# Minibinder design against a seed plant methyltransferase

Target, a methyltransferase from Spermatophyta (possibly a single domain): MDAYISKEEVFTAEAGYWKMFVKSNLHRLGWKLHNVRNVMDMKAKFGGFAAALIAEDADCWVMNVVPVSGPNTLPVIYDRGLIGVAHDWCEPFDTHPRTYDLLHASGLFSIEKRRCEIAYIILEMDRILRPGGHAYIQDSLSILVEIEAIAKSVGWRTIMFDTEEGTYGSRKVLYCQKQVLHDRVIGL

Starting binder: SKELEEEKQHIKAFKKLLKKLVKRLKNTTDDEKAKRIKEQIEYVIEVLKEYGVKVIVINLEIIEL

All structures and outcomes here are computed predictions, untested by experiment.

## E to D at position 50

The starting design is the first reference. In its second helix, E50 forms a salt bridge with the target's R98 and rests against L181. The predicted effect of D on binding is unfavorable, so E stays. D50 keeps the L181 contact but loses the bridge, probably because it is shorter.

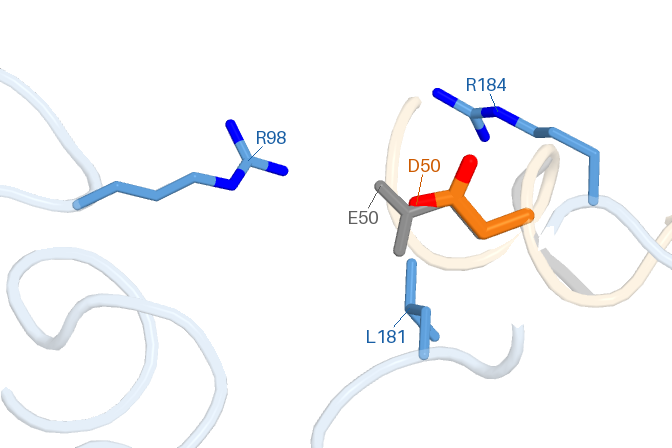
E to D at position 50 near the target's R98, L181 and R184, with the old side chain gray, the new one orange and target residues blue. Dashes in these pictures mark polar contacts in a single prediction; the text goes by what most predictions agree on, which may be fewer bonds.

## V to Y at position 44

V44, in the second helix, lies against the target's L123. Predicted engagement of the target wanes sharply with Y, and the reference stands. Y44 adds hydrogen bonds to the target's D126 and the backbone of L123 and R127, but the binder's Y43 loses its L123 contact and its bond to the D126 backbone. The ring likely crowds its neighbor.

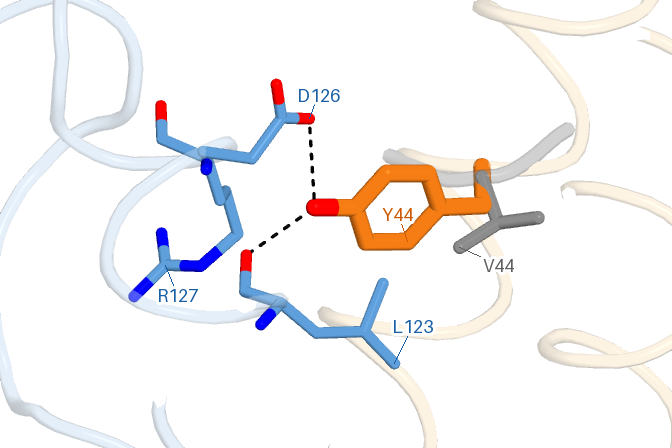
V to Y at position 44, with the target's L123, D126 and R127.

## F to Y at position 14

F14, in the first helix, touches the target's V154. The mutation seems to help predicted binding, and this variant becomes the reference. Y14 retains that contact and hydrogen-bonds to the target's D126 and V154 backbone. The added hydroxyl apparently finds polar partners without sacrificing the ring's packing.

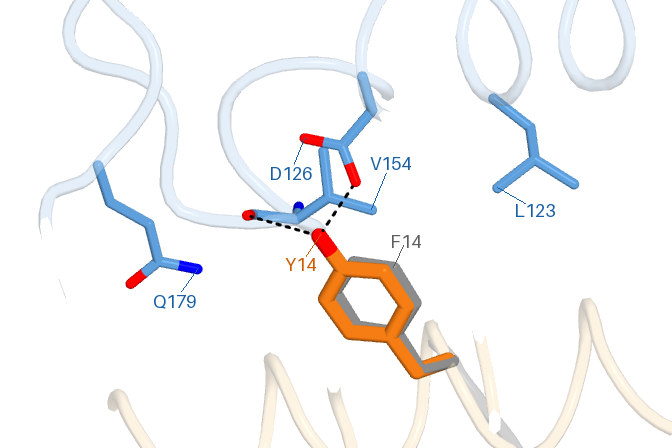
F to Y at position 14, with the target's L123, D126, V154 and Q179.

## H to Y at position 10, L to W at position 21

In the first helix, H10 meets the target's V154 and G155, while L21 meets Y120 and L123. The model estimates that the pair greatly diminishes binding, and both are dropped. The variant cannot be placed reliably on the target. Either larger ring might be too bulky.

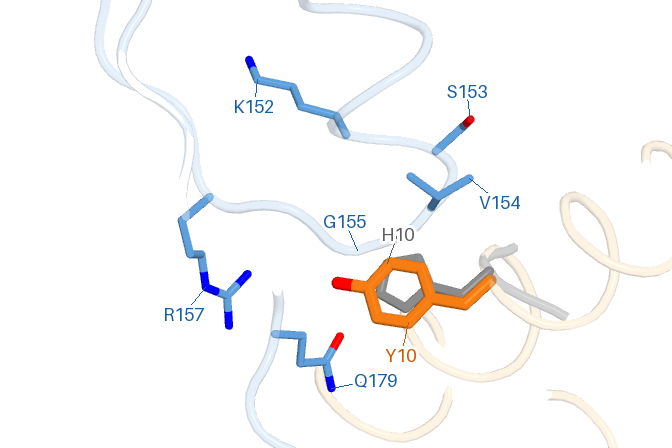
H to Y at position 10, with the target's K152 to G155.

## E to R at position 7, Y to F at position 14

E7, in the first helix, forms a salt bridge with the target's R184, and Y14 bonds to D126 and V154. Together the mutations are predicted to impair binding, so neither is kept. R7 trades the bridge for contact with the target's I186, and F14 loses both hydrogen bonds. The reversion fits the earlier gain from the hydroxyl, though charge reversal may also contribute.

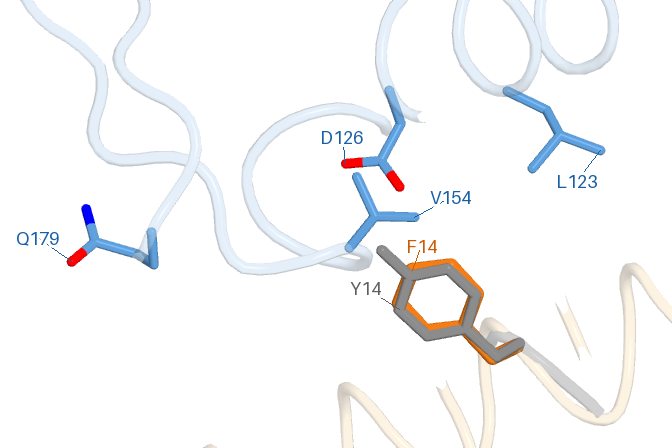
Y to F at position 14, with the target's L123, D126, V154 and Q179.

## I to S at position 11, E to V at position 50

I11, in the first helix, has no consistent target partner, while E50 meets the target's R98 and L181. The predicted effect is about neutral, leaving the reference unchanged. S11 also lacks a partner. V50 loses the bridge but still touches L181, and its backbone bonds to the target's R184, which may compensate.

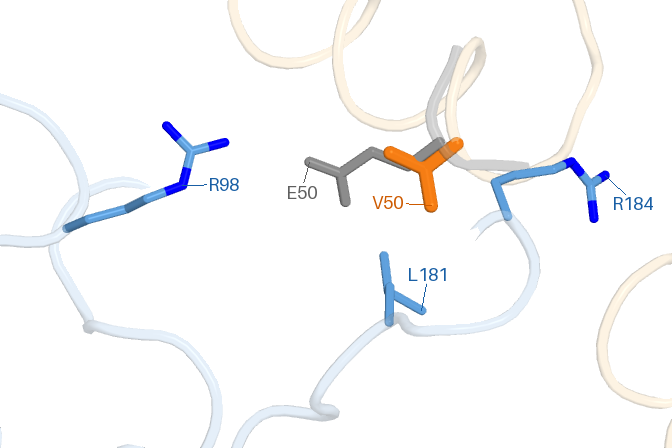
E to V at position 50, with the target's R98, L181 and R184.

## E to A at position 39, E to L at position 50

E39, in the second helix, only grazes the target's R127, and E50 meets R98 and L181. Predicted engagement intensifies, and both mutations enter the reference. A39 remains marginal. L50 gives up the bridge, lies against the target's L181 and bonds through its backbone to R184. The binder's H10 and Q40 also gain contacts. Pairing two leucines plausibly helps, but neither mutation is isolated.

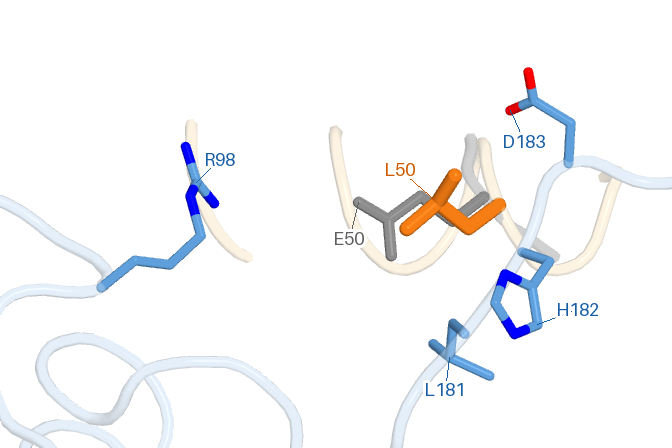
E to L at position 50, with the target's R98 and L181 to D183.

## R to K at position 24

R24, in the first helix, hydrogen-bonds to the backbone of the target's C90. K seems to matter little for predicted binding and is not adopted. It preserves the bond and touches the target's Y120, while the binder's H10 and Q40 each lose a contact. Either long, basic side chain apparently serves.

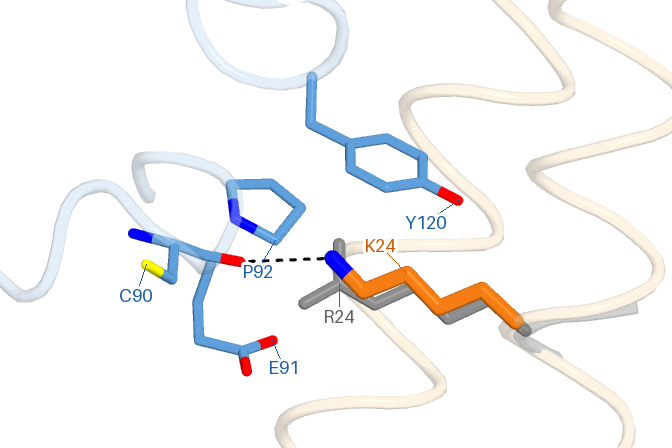
R to K at position 24, with the target's C90, E91, P92 and Y120.

## Q to S at position 9, Q to L at position 40

Q9, in the first helix, skims the target's S153. Q40, in the second, contacts the target's P92, L123 and E124, hydrogen-bonding to E124. The model estimates a large drop in binding, and the reference stands. S9 stays peripheral. L40 touches the target's P92, L123 and R127 but loses E124, and the binder's E46 loses its salt bridge to the target's R98. Removing the amide at 40 is the likelier cause, though it is not tested alone.

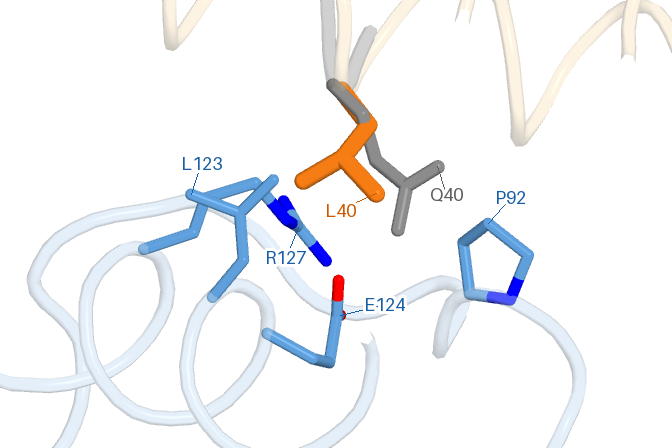
Q to L at position 40, with the target's P92, L123, E124 and R127.

## A to E at position 13, L to F at position 50

A13, in the first helix, sits against the target's S153, and L50 meets L181 and R184. The pair is predicted to impair binding severely and is discarded. E13 and F50 keep the S153 and L181 contacts, but the backbone bond to R184 disappears. Either larger side chain might fit poorly; the contacts alone hardly explain so large a loss.

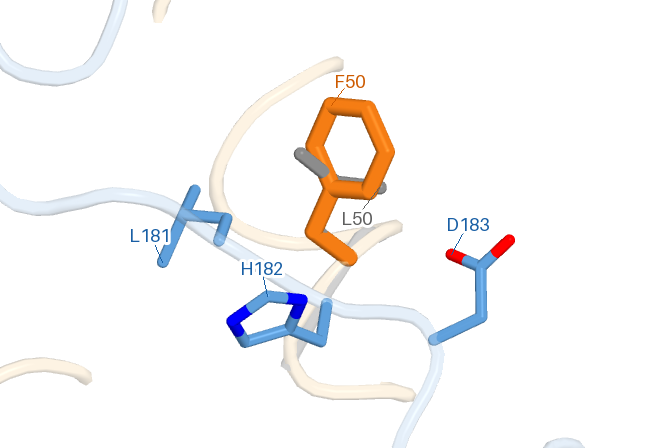
L to F at position 50, with the target's L181, H182 and D183.

## E to D at position 7

E7 pairs with the target's R184. D has essentially no predicted effect, so E remains. D7 keeps the salt bridge, and the binder's E3 forms another with the same arginine. Side chain length seems unimportant between these acids.

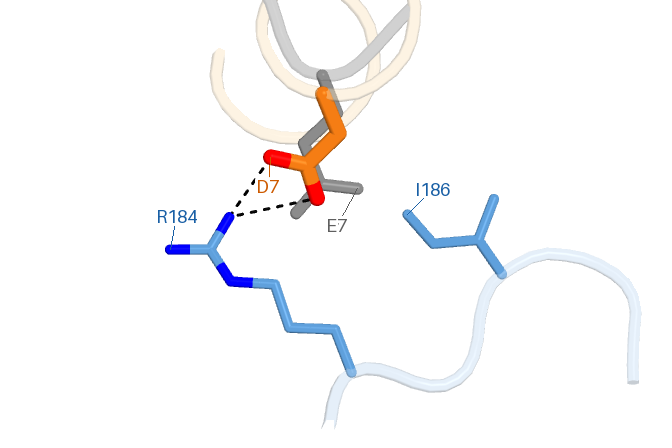
E to D at position 7, with the target's R184 and I186.

## H to F at position 10, R to D at position 24

H10 bonds to the target's K152 backbone and lies along S153 to G155, while R24 bonds to the C90 backbone. Predicted engagement wanes steeply, and neither mutation is retained. No dependable binding geometry emerges. Neither new side chain can donate the original hydrogen bond, and D24 may repel the target's nearby E91.

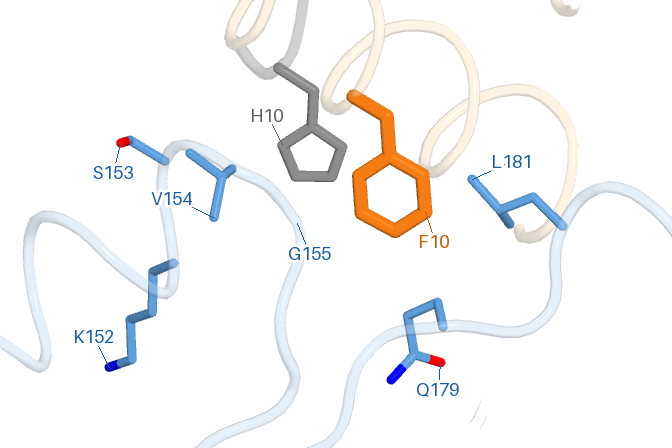
H to F at position 10, with the target's K152 to G155.

## L to Y at position 17, R to F at position 24

L17, in the first helix, lightly brushes the target's A119, L123 and V154, and R24 bonds to C90. The pair seems to make little difference to predicted binding and is left out. Y17 presses against all three residues and bonds to the A119 backbone. F24 exchanges the C90 bond for contact with the target's Y120. The binder's Y14 and Q40 lose interactions, so gains and losses may cancel.

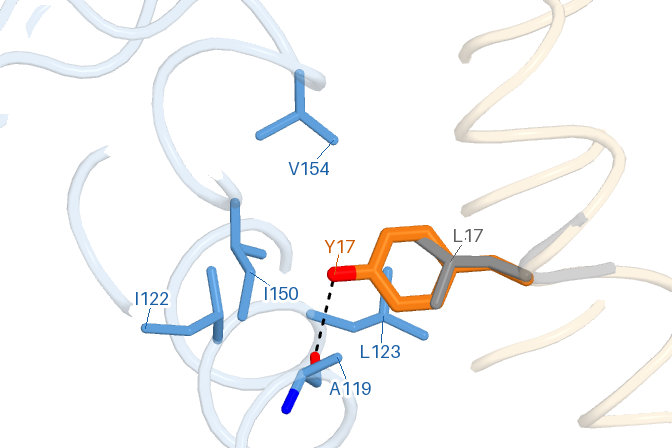
L to Y at position 17, with the target's A119, I122, L123 and V154.

## Q to R at position 40, V to W at position 44

Q40 meets the target's P92, L123 and E124, and V44 meets L123. The model estimates greatly diminished binding, so the reference stays. The variant's placement is too uncertain to assign contacts. Crowding by W44 would fit the result with Y there, but R40 may share responsibility.

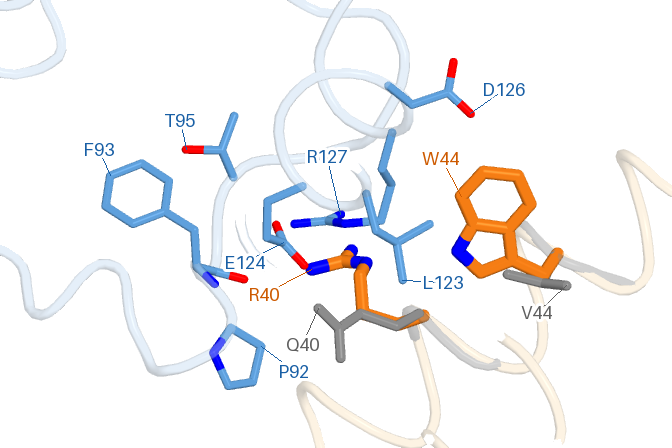
Q to R at position 40 and V to W at position 44, overlaid on the reference's pose near the target's P92, L123, E124 and R127.

## H to E at position 10, E to V at position 46

H10 lies along the target's K152 to G155, and E46, in the second helix, pairs with R98. These mutations are predicted to impair binding heavily and are not kept. The model finds no convincing arrangement for the complex. Losing the histidine's fit, the salt bridge or both could be responsible.

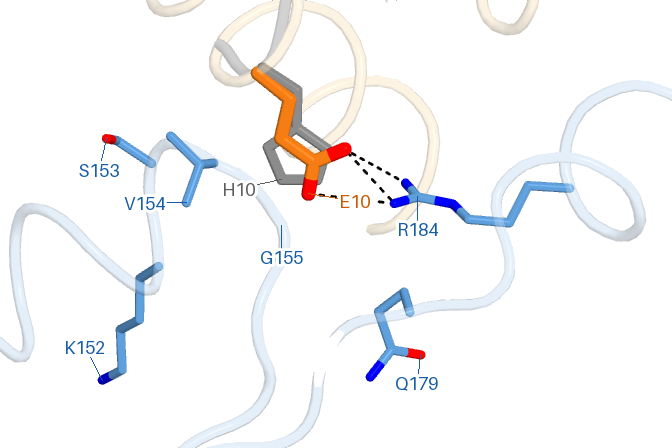
H to E at position 10, with the target's K152 to G155.

## K to I at position 20

K20, in the first helix, forms a salt bridge with the target's E117 and touches Y120. The predicted effect of I is negligible, and K stays. I20 only skirts E117, while the binder's Q40 gains a hydrogen bond to the target's Y120. The bridge appears dispensable, perhaps because nearby contacts adjust.

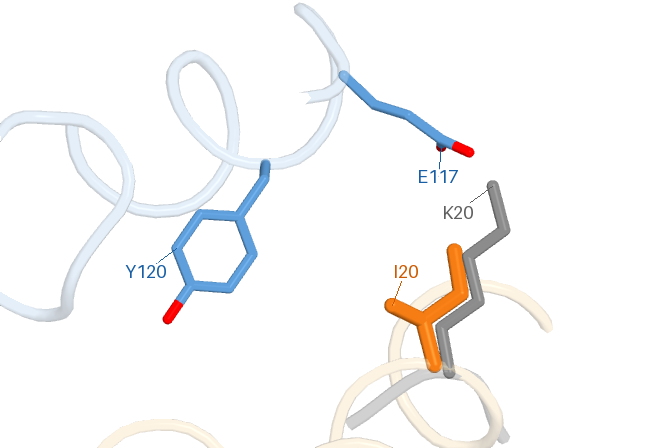
K to I at position 20, with the target's E117 and Y120.

## L to W at position 17

L17 makes only glancing contact with the target's A119, L123 and V154. Predicted engagement persists about unchanged with W, and so does the reference. W17 reaches the target's I122, L123, D126 and V154, but the binder's Y14 loses its V154 backbone bond and Y43 loses contact with L123. The ring seems to gain contact at its neighbors' expense.

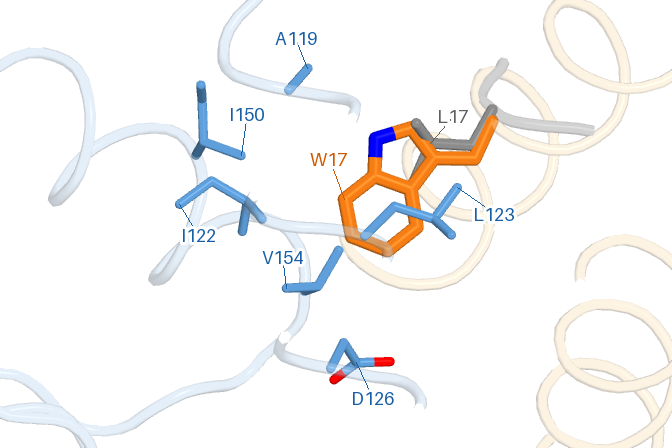
L to W at position 17, with the target's I122, L123, D126 and V154.

## R to Y at position 36, L to D at position 50

R36, in the second helix, touches the target's P92 and bonds to its backbone, while L50 meets L181 and R184. The pair seems to hurt predicted binding badly and is dropped. Y36 contacts the target's P92 and D94 without the hydrogen bond. D50 has no lasting partner, and the binder's E7 loses its bridge. D also fares poorly at 50 alone, suggesting that a short acid suits this site badly, though Y36 may contribute.

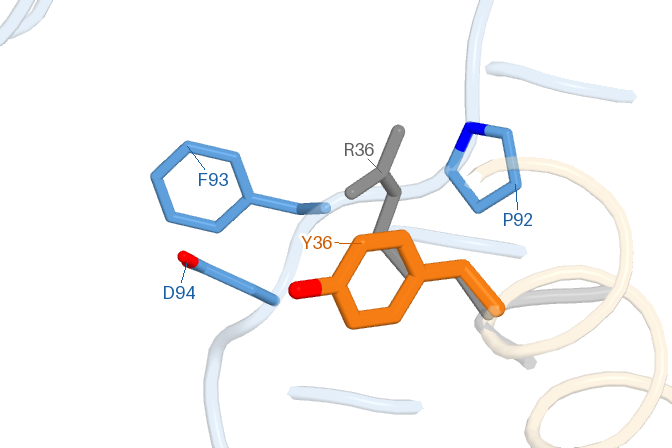
R to Y at position 36, with the target's P92, F93 and D94.

## The best design

The best design carries F to Y at position 14, E to A at position 39 and E to L at position 50. It is predicted to bind far better than the start, with a confidently modelled interface.

Final binder: SKELEEEKQHIKAYKKLLKKLVKRLKNTTDDEKAKRIKAQIEYVIEVLKLYGVKVIVINLEIIEL

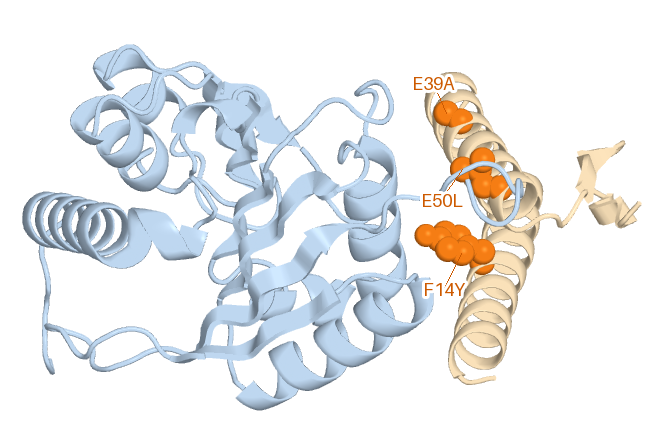
The whole final complex, with the target pale blue, the binder pale orange and side chains differing from the start as orange spheres.

## What this target wants

The predictions favor two helices that combine nonpolar contact around the target's Y120, L123, V154 and L181 with well-placed hydrogen bonds. The clearest preferences are Y at binder position 14, whose hydroxyl reaches the target's D126 and V154 backbone, and compact V at 44, which leaves room for the binder's Y43.

Evidence from paired mutations favors L at 50, beside the target's L181, along with H at 10 and Q at 40 for their hydrogen bonds. It more tentatively supports keeping the binder's small A13, nonpolar L21, hydrogen-bonding R36 and acidic E46.

The model tolerates either acid at 7, R or K at 24, I at 20 and W at 17. It disfavors large rings at 44 and D at 50, and every variant replacing the binder's H10 or Q40 fares far worse, always alongside another mutation. Extra contacts bring no predicted gain in the variants where they cost Y14 or Y43 their own.